# Antibody swaps against a Chitinophaga response regulator

The target is a response regulator from Chitinophaga, possibly a single domain of it.

Target sequence: MVKQIMIIDDDRDELEIFLEALEGVPAPYACTYAQSPEEAMIMLGDLQPDYIFIDFNMPRTNGLECLKAIKKLEQLRDTPLIIYSNSINDATRRDAYSAGAASCIVKPPTIEILTSMLKNILD

Starting antibody Fv, numbered sequentially along each chain: VH: EVQLVESGGGLVRPGRSLRLSCTVSGFDFSNKAMSWVRQAPGKGLEWISFIRNKAFGGTKEYAASVKGRFTISRDDSKNIAYLQMNSLKTEDTAVYYCTRTREYYSGYNGNATLGVWGQGTTVTVSS VL: DIQMTQSPSSLSASVGDRVTITCRTSQDSYSNIAWYQQKPGKAPKLLIFDTRTLKTGVPSRFSGSGSGTVFTLTISSLQPEDFAAYYCQQSYGNTLTFGQGTRLEIK

A model of the two together, with the target as the first chain:
Amino acid sequence: MVKQIMIIDDDRDELEIFLEALEGVPAPYACTYAQSPEEAMIMLGDLQPDYIFIDFNMPRTNGLECLKAIKKLEQLRDTPLIIYSNSINDATRRDAYSAGAASCIVKPPTIEILTSMLKNILD
Amino acid sequence: EVQLVESGGGLVRPGRSLRLSCTVSGFDFSNKAMSWVRQAPGKGLEWISFIRNKAFGGTKEYAASVKGRFTISRDDSKNIAYLQMNSLKTEDTAVYYCTRTREYYSGYNGNATLGVWGQGTTVTVSS
Amino acid sequence: DIQMTQSPSSLSASVGDRVTITCRTSQDSYSNIAWYQQKPGKAPKLLIFDTRTLKTGVPSRFSGSGSGTVFTLTISSLQPEDFAAYYCQQSYGNTLTFGQGTRLEIK
């Protein structure tokens, strides 16, 4: 069964990093990229991903605001939402979990480490 | 390390057949789509076929120039992709590359790109 | 069926020059463009996908832009290793299409 993954990140370099890391995961995936929370919210009216990765630092609508908006979508209530950020301090981590994040991960320095993290998260 | 190695090229007369192989190592072949791209001498790149992995239904697609004559296939247990080329024409003379196809959506737009390439194998169709 | 036309077909430039290659599609497929580099006797190499996203390891002097039916590849300061053929590519429906190529030669 193909897992449906959405990544929400305004930095297109992150799309390359994520896709490259997914190529190392041994299970089948379909990946959808949304370049903004606004684009993601439109698409989530039609899509039901199995996992959603949300960058924290985005213009206009940050990742926490995006996560809260997604949590209001009834059809996605059980969908794991993962905050995926360059840095995560204790306050940010606490706020994300309070808002319903399934996990908070720090963007790793190498694609190999990201692949390992994705293997663990995606089963 | 990721490697794709094409083999099976050679000189063949028009109307004959050849089968190309692409031997894959360094990644989980069974979960990746694969393409064949050719390049005639002095010409540009022409995509000719792809095959999706089993999880995506194993669907096959062909460029109009080869549809009905070429058949793409894969053996996941051996990590080999194949291109069966029947009824060869002189226009089929080219270097044939196998490539790993990456598919993704950007917004609603489906995209496919060719991120990993073999070295190519040469097919010459001549009297 | 998408047709992709690159301009110019060939171009001579000097090290340090800014170079722009244009790819025009026959219709808006709403899909993004990829760019490939091919040196003589070698397989193509993916440089840019999703119109402007650099593949891992590609130098930042390469950039992509465009939307709709017109897309560009720019090399901001040409280096000796950049003399090659360049191809744009788009996926549409269930097929992939390449532009005819642009040869970039040393002046």
């Amino acid at each position: 069964m193909v897992k449906q993954i959405m990544i929400i990140d305004d930095d297109r370099d992150e799309l390359e990093i994520f896709l490259e890391a997914l190529e190392g995961v041994p299970a089948p995936y379909a990946c959808t990229y949304a370049q903004s929370p606004e684009e993601a919210m439109i698409m989530l009216g039609d899509l039901q991903p199995d996992y959603i990765f949300i960058d924290f630092n985005m213009p206009r609508t940050n990742g926490l605001e995006c996560l809260k908006a997604i949590k209001k979508l009834e059809q996605l209530r059980d969908t794991p939402l993962i905050i995926y950020s360059n840095s995560i301090n204790d306050a940010t981590r606490r706020d994300a979990y309070s808002a319903g994040a399934a996990s908070c991960i720090v963007k790793p320095p190498t694609i190999e480490i990201l692949t390992s993290m994705l293997k663990n998260i995606l089963d | 390390e990721v490697q794709l190695v094409e083999s099976g090229g050679g000189l063949v007369r028009p109307g004959r057949s050849l089968r190309l192989s692409c031997t894959v190592s360094g990644f989980d072949f069974s979960n990746k789509a694969m393409s064949w791209v050719r390049q005639a001498p002095g010409k540009g790149l022409e995509w000719i076929s792809f095959i999706r992995n089993k999880a995506f239904g194993g669907t096959k697609e062909y460029a109009a120039s080869v549809k009905g004559r070429f058949t793409i296939s894969r053996d996941d247990s051996k990590n080999i992709a194949y291109l069966q080329m029947n009824s060869l024409k002189t226009e089929d003379t080219a270097v044939y590359y196998c490539t790993r196809t990456r598919e993704y959506y950007s917004g609603y737009n489906g995209n496919a790109t060719l991120g990993v390439w073999g070295q190519g194998t040469t097919v010459t169709v001549s009297s | 069926d998408i047709q992709m036309t690159q301009s110019p077909s060939s171009l001579s430039a000097s090290v340090g020059d800014r170079v722009t290659i244009t790819c025009r599609t026959s219709q808006d497929s709403y899909s993004n463009i990829a760019w490939y580099q091919q040196k003589p006797g070698k397989a193509p190499k993916l440089l840019i996908f999703d119109t402007r996203t650099l593949k891992t390891g590609v130098p930042s002097r390469f950039s992509g832009s465009g939307s709709g039916t017109v897309f560009t590849l720019t090399i901001s300061s040409l280096q000796p290793e950049d003399f090659a053929a360049y191809y744009c590519q788009q996926s549409y429906g269930n097929t992939l299409t390449f532009g005819q190529g642009t040869r970039l030669e040393i002046k």

All structures and binding outcomes here are computed predictions, not measurements.

## VH G107L and G110S

Q: In CDR-H3, VH Gly107 hydrogen-bonds backbone to backbone with target Tyr33, while VH Gly110 has no steady contact. Is the G107L, G110S mutant predicted to hold the target more firmly than the starting design?

A: Yes, more firmly, and it becomes the best design so far. VH Leu107 trades the backbone bond for packing against target Glu39, Ile42 and Met43, while VH Ser110 makes no lasting contact. Covering this largely hydrophobic helix patch probably helps, though the swaps are not tested separately.

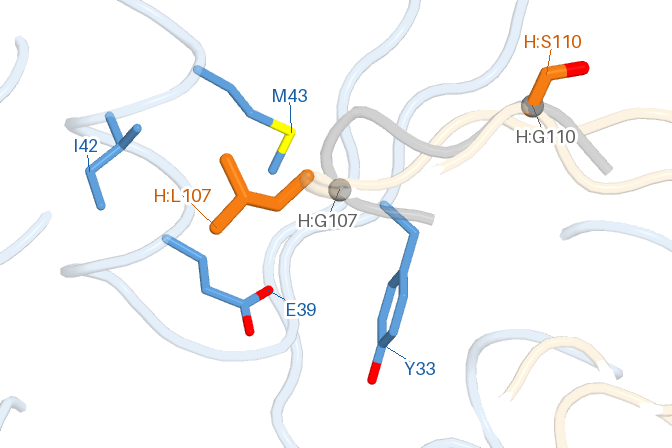
VH G107L and G110S with target Tyr33, Glu39, Ile42 and Met43, showing old side chains in gray, new ones in orange and target residues in blue. These views use one predicted model apiece and draw its polar contacts as dashes; the text counts only contacts that most of the models share.

## VL T95P

Q: VL Thr95, in CDR-L3, has no steady target contact. Is predicted binding with T95P tighter, looser or the same?

A: Looser, so the swap is dropped. The proline makes no steady contact either, and the contacts don't explain the loss.

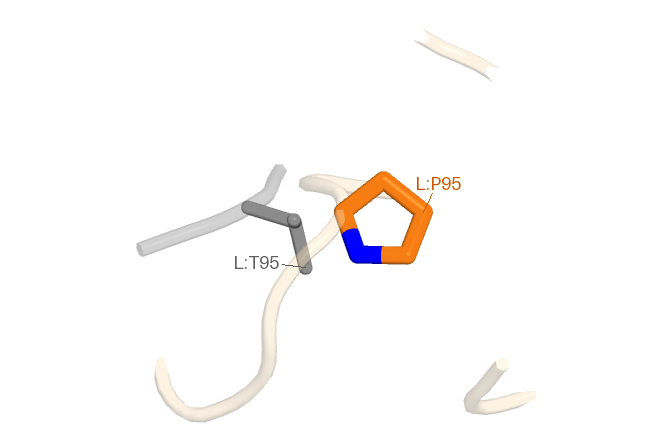
VL T95P, with no target residue near enough to draw.

## VL T53S

Q: VL Thr53, in CDR-L2, packs against target Arg12. Is the modelled effect of T53S on affinity enhancing, neutral or detrimental?

A: Strongly detrimental, and threonine stays. Serine only grazes target Arg12 and Asp13, and VH Tyr104 loses its packing against target Tyr33. Threonine's methyl group probably helps seat the loop against the arginine.

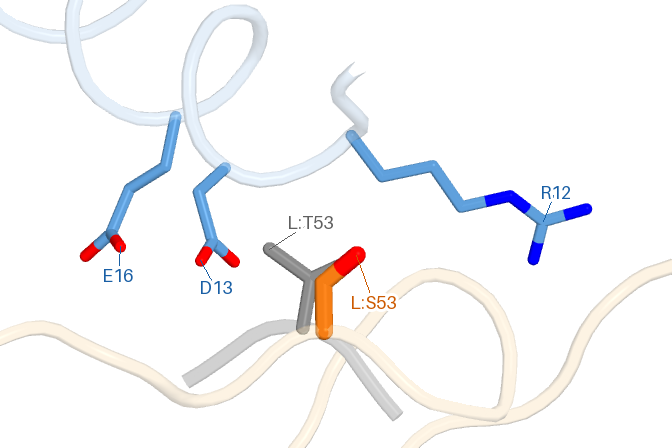
VL T53S with target Arg12, Asp13 and Glu16.

## VH Y104W with VL D50R, T53R and T56R

Q: VH Tyr104, in CDR-H3, packs against target Leu15, Leu19, Cys31 and Tyr33. In CDR-L2, VL Asp50 forms a salt bridge with target Arg12, VL Thr53 rests against that arginine, and VL Thr56 hydrogen-bonds to target Glu16. Imagine tryptophan at the VH site and arginine at these VL sites: how would predicted affinity compare with the best design so far?

A: It is much lower, and the mutant is discarded. No reliable binding arrangement emerges. Positive charges beside target Arg12 plausibly repel it, and tryptophan may crowd its site, but no single swap can be blamed.

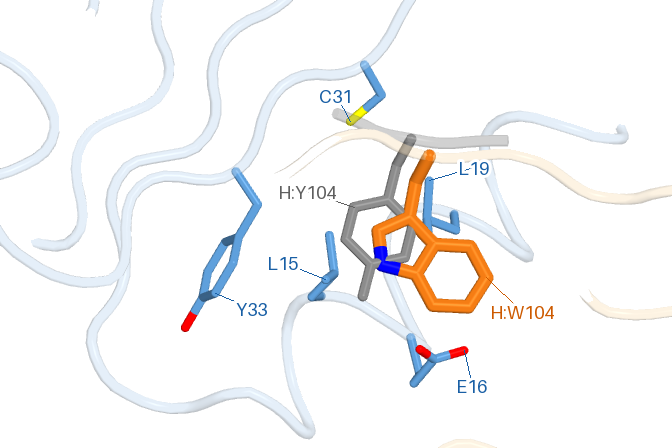
VH Y104W with target Leu15, Glu16, Leu19, Cys31 and Tyr33.

## VH R52N and Y104F

Q: VH Arg52, in CDR-H2, has no steady contact, while VH Tyr104 lies against the patch around target Leu19. Would R52N with Y104F change predicted binding?

A: Yes, it is far weaker, and the pair is set aside. The model cannot place the antibody with confidence. Phenylalanine keeps the aromatic ring, so the earlier contacts offer no clear explanation.

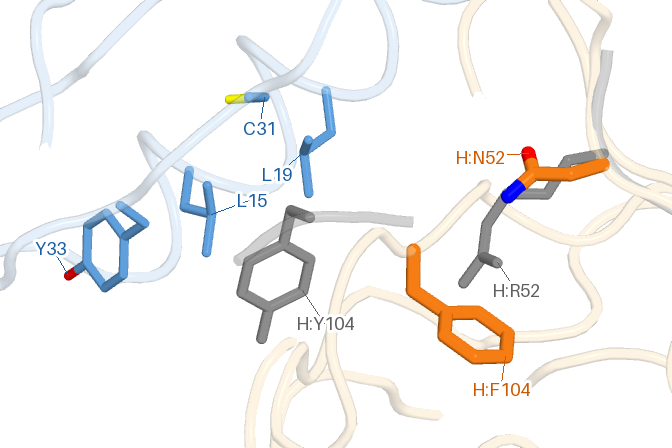
VH Y104F and R52N, drawn on the earlier design's pose, with target Leu15, Leu19, Cys31 and Tyr33.

## VH R100T

Q: VH Arg100, in CDR-H3, packs against target Glu23 and forms a salt bridge with it. What is the predicted binding outcome of R100T?

A: A large reduction, so arginine stays. The complex has no dependable modelled geometry. Short, neutral threonine cannot supply the salt bridge, which suggests that positive charge matters beside this acidic helix.

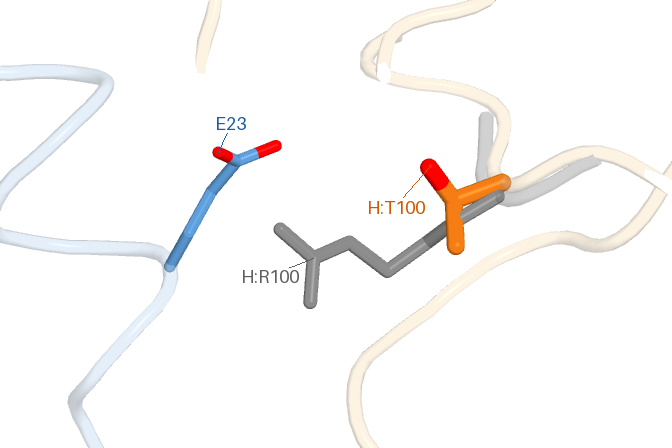
VH R100T, drawn on the earlier design's pose, with target Glu23.

## VH Y105Q and VL T53E

Q: The backbone of VH Tyr105, in CDR-H3, hydrogen-bonds to the target strand at Cys31 and Tyr33, and VL Thr53 packs against target Arg12. Are Y105Q and T53E predicted to give a firmer hold than the best design so far?

A: No, a far less firm one, and neither is kept. The antibody's placement becomes uncertain. Glutamine can still form backbone bonds and glutamate could attract Arg12, so the original side-chain shapes may matter, though their roles cannot be separated.

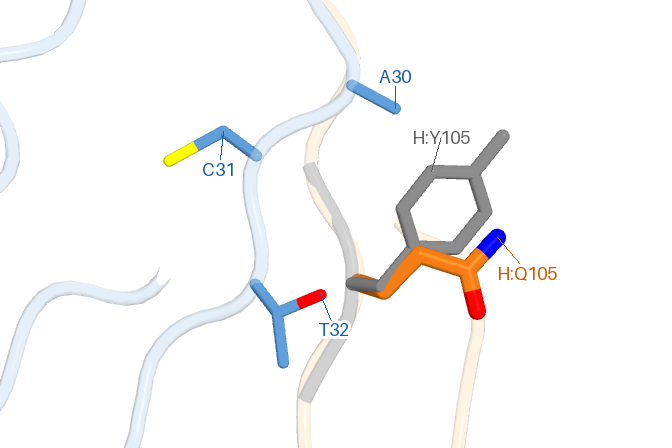
VH Y105Q with target Ala30, Cys31 and Thr32.

## VH A112R

Q: VH Ala112, in CDR-H3, makes no lasting target contact. Does the model make A112R tighter, looser or the same?

A: Tighter, and this mutant is now the best design so far. The arginine has no steady partner, so contacts don't account for the gain. Longer-range attraction to the acidic target is one possibility.

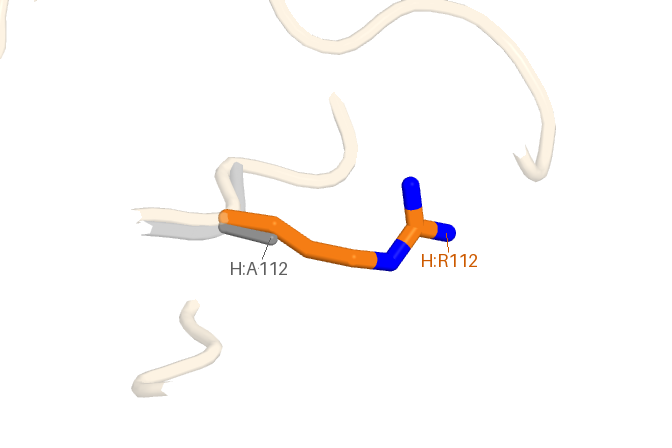
VH A112R, with no target residue close enough to show.

## VH N31R and L107G with VL T53P and L54W

Q: VH Asn31, in CDR-H1, packs against target Ala27 and Pro28, and VH Leu107 against target Glu39, Ile42 and Met43. VL Thr53 meets target Arg12, while VL Leu54 just brushes target Glu16. Are N31R, L107G, T53P and L54W together predicted to be enhancing, neutral or detrimental?

A: Severely detrimental, and all are dropped. No trustworthy pose results. Glycine removes the leucine's packing and proline may distort CDR-L2, but any of the swaps could contribute.

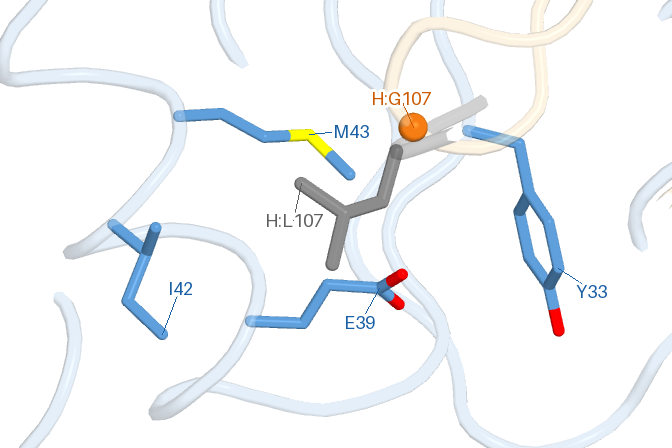
VH L107G with target Tyr33, Glu39, Ile42 and Met43.

## VH R52N, Y104F and T113L with VL L54D

Q: VH Arg52 and CDR-H3's VH Thr113 lack steady contacts, VH Tyr104 covers the patch around target Leu19, and VL Leu54 skims target Glu16. Imagine R52N, Y104F, T113L and L54D together: how would computed affinity compare?

A: It is higher, making this the best design so far. VH Phe104 keeps the tyrosine's packing partners, and the other new residues add no real contact. Elsewhere, VH Asn31 gains hydrogen bonds to the target backbone at Val25 and Ala27, which may help.

No individual swap earns the credit. R52N with Y104F fared badly earlier, so their effect seems to depend on the accompanying residues, which now include VH Arg112.

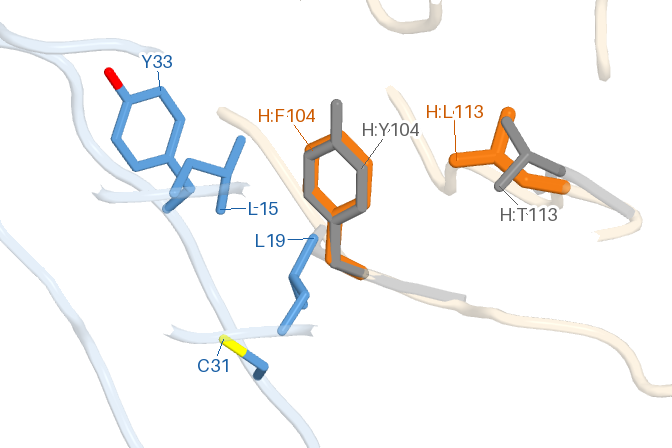
VH Y104F and T113L with target Leu15, Leu19, Cys31 and Tyr33.

## VH F104Y and L107G with VL D54L and T95P

Q: VH Phe104 and Leu107 cover the patches around target Leu19 and Ile42, respectively. VL Asp54 grazes target Glu16, and VL Thr95 has no steady contact. Would F104Y, L107G, D54L and T95P alter predicted binding?

A: Yes, it weakens greatly, and none is retained. VH Tyr104 keeps target Leu15 and Leu19 but loses Cys31 and Tyr33. VH Gly107 regains its backbone bond to target Tyr33 while giving up the helix packing, and VL Phe49 loses target Leu15. Reduced hydrophobic contact is a likely cause, although T95P was also unfavorable alone.

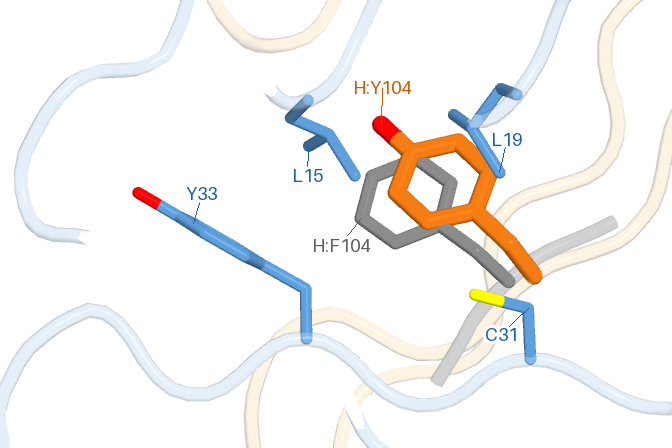
VH F104Y with target Leu15, Leu19, Cys31 and Tyr33.

## VH S106M

Q: VH Ser106, in CDR-H3, lightly touches target Tyr33 and Met43. What binding outcome is expected from S106M?

A: No meaningful shift, so serine stays. Methionine packs against target Tyr33 and Gln35, but VH Leu107 loses target Glu39. The gain and loss may cancel.

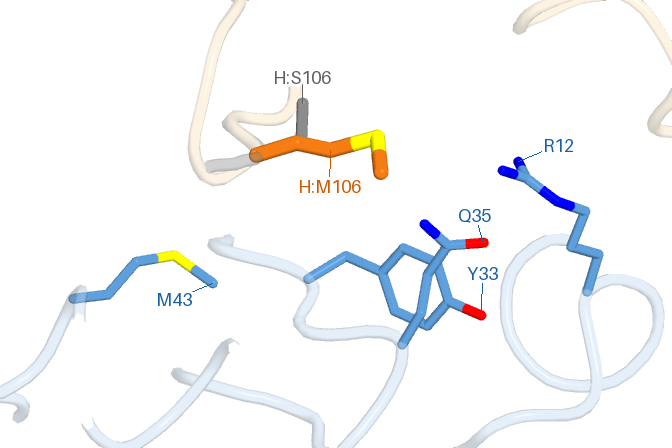
VH S106M with target Arg12, Tyr33, Gln35 and Met43.

## VH S106A and VL D50N

Q: VH Ser106 skims target Tyr33 and Met43, and VL Asp50 forms a salt bridge with target Arg12. Do S106A and D50N leave the target more firmly bound in the model?

A: No, much less firmly, and both are dropped. Alanine touches as lightly as serine did, while asparagine replaces the salt bridge with a hydrogen bond involving backbone. The lost charge pairing is the likelier cause, though it is not isolated.

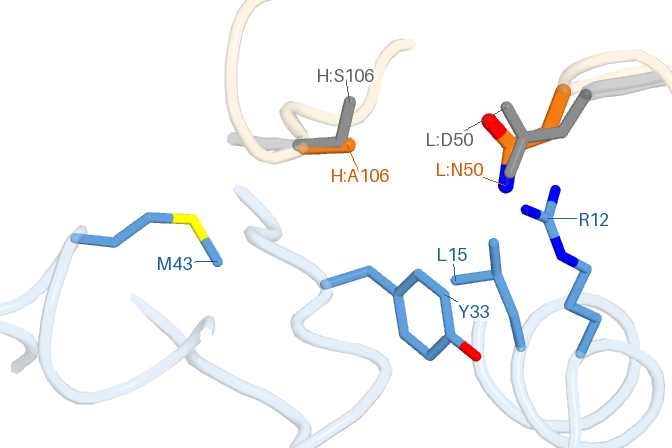
VL D50N and VH S106A with target Arg12, Leu15, Tyr33 and Met43.

## VH N31K

Q: VH Asn31 hydrogen-bonds to the target backbone at Val25 and Ala27 and packs along Pro26 to Pro28. Is N31K predicted to be tighter, looser or the same?

A: Far looser, so asparagine stays. Lysine still packs against the prolines but loses the hydrogen bonds. A compact amide apparently fits this loop better than a long, charged side chain, consistent with the earlier mutant containing N31R.

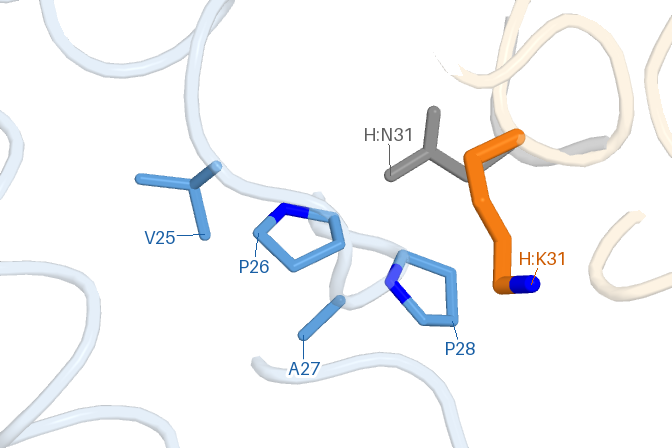
VH N31K with target Val25, Pro26, Ala27 and Pro28.

## VH D28F and F104Y

Q: VH Asp28, in CDR-H1, packs against target Pro26, and VH Phe104 against target Leu15, Leu19, Cys31 and Tyr33. Is the predicted effect of D28F with F104Y enhancing, neutral or detrimental?

A: Neutral, and the best design so far stands. VH Phe28 spreads across target Gly24, Val25 and Pro26, while VH Tyr104 loses target Tyr33. These changes may offset each other, or each may matter little.

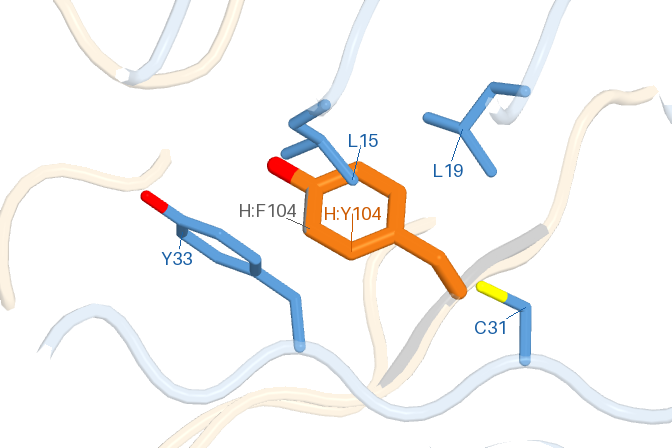
VH F104Y with target Leu15, Leu19, Cys31 and Tyr33.

## What this target wants

The best design overall carries VH R52N, Y104F, G107L, G110S, A112R and T113L, plus VL L54D. It is predicted to bind far better than the starting design, with a confidently modelled interface.

Final sequence: VH: EVQLVESGGGLVRPGRSLRLSCTVSGFDFSNKAMSWVRQAPGKGLEWISFINNKAFGGTKEYAASVKGRFTISRDDSKNIAYLQMNSLKTEDTAVYYCTRTREFYSLYNSNRLLGVWGQGTTVTVSS VL: DIQMTQSPSSLSASVGDRVTITCRTSQDSYSNIAWYQQKPGKAPKLLIFDTRTDKTGVPSRFSGSGSGTVFTLTISSLQPEDFAAYYCQQSYGNTLTFGQGTRLEIK

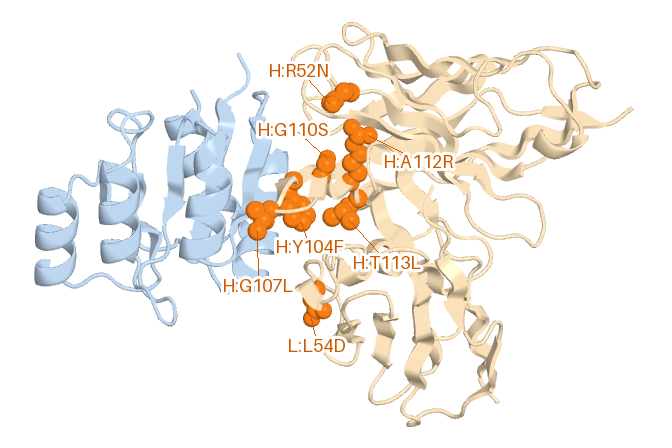
The whole final complex, with the target in pale blue, the binder in pale orange and side chains that differ from the start as orange spheres.

The predictions favor complementary charges along the target's helix: VH Arg100, VH Arg102 and VL Lys55 facing its Glu16, Glu20 and Glu23, and VL Asp50 paired with its Arg12. VL Thr53 packs against that arginine, and VL Thr56 hydrogen-bonds to target Glu16.

They also favor hydrophobic cover, with phenylalanine or tyrosine at VH 104 and VL Phe49 over target Leu15 and Leu19, and VH Leu107 against target Ile42 and Met43. VH Tyr105 pairs with the target strand through its backbone, while the small amide of VH Asn31 suits the loop from target Val25 to Pro28.

The modelled results argue against removing the charge at VH 100 or VL 50, trimming VL Thr53, lengthening VH Asn31 or putting proline at VL 95. Extra contact alone does not ensure a predicted gain, and residues without steady target contact, such as VH Arg112, can still matter.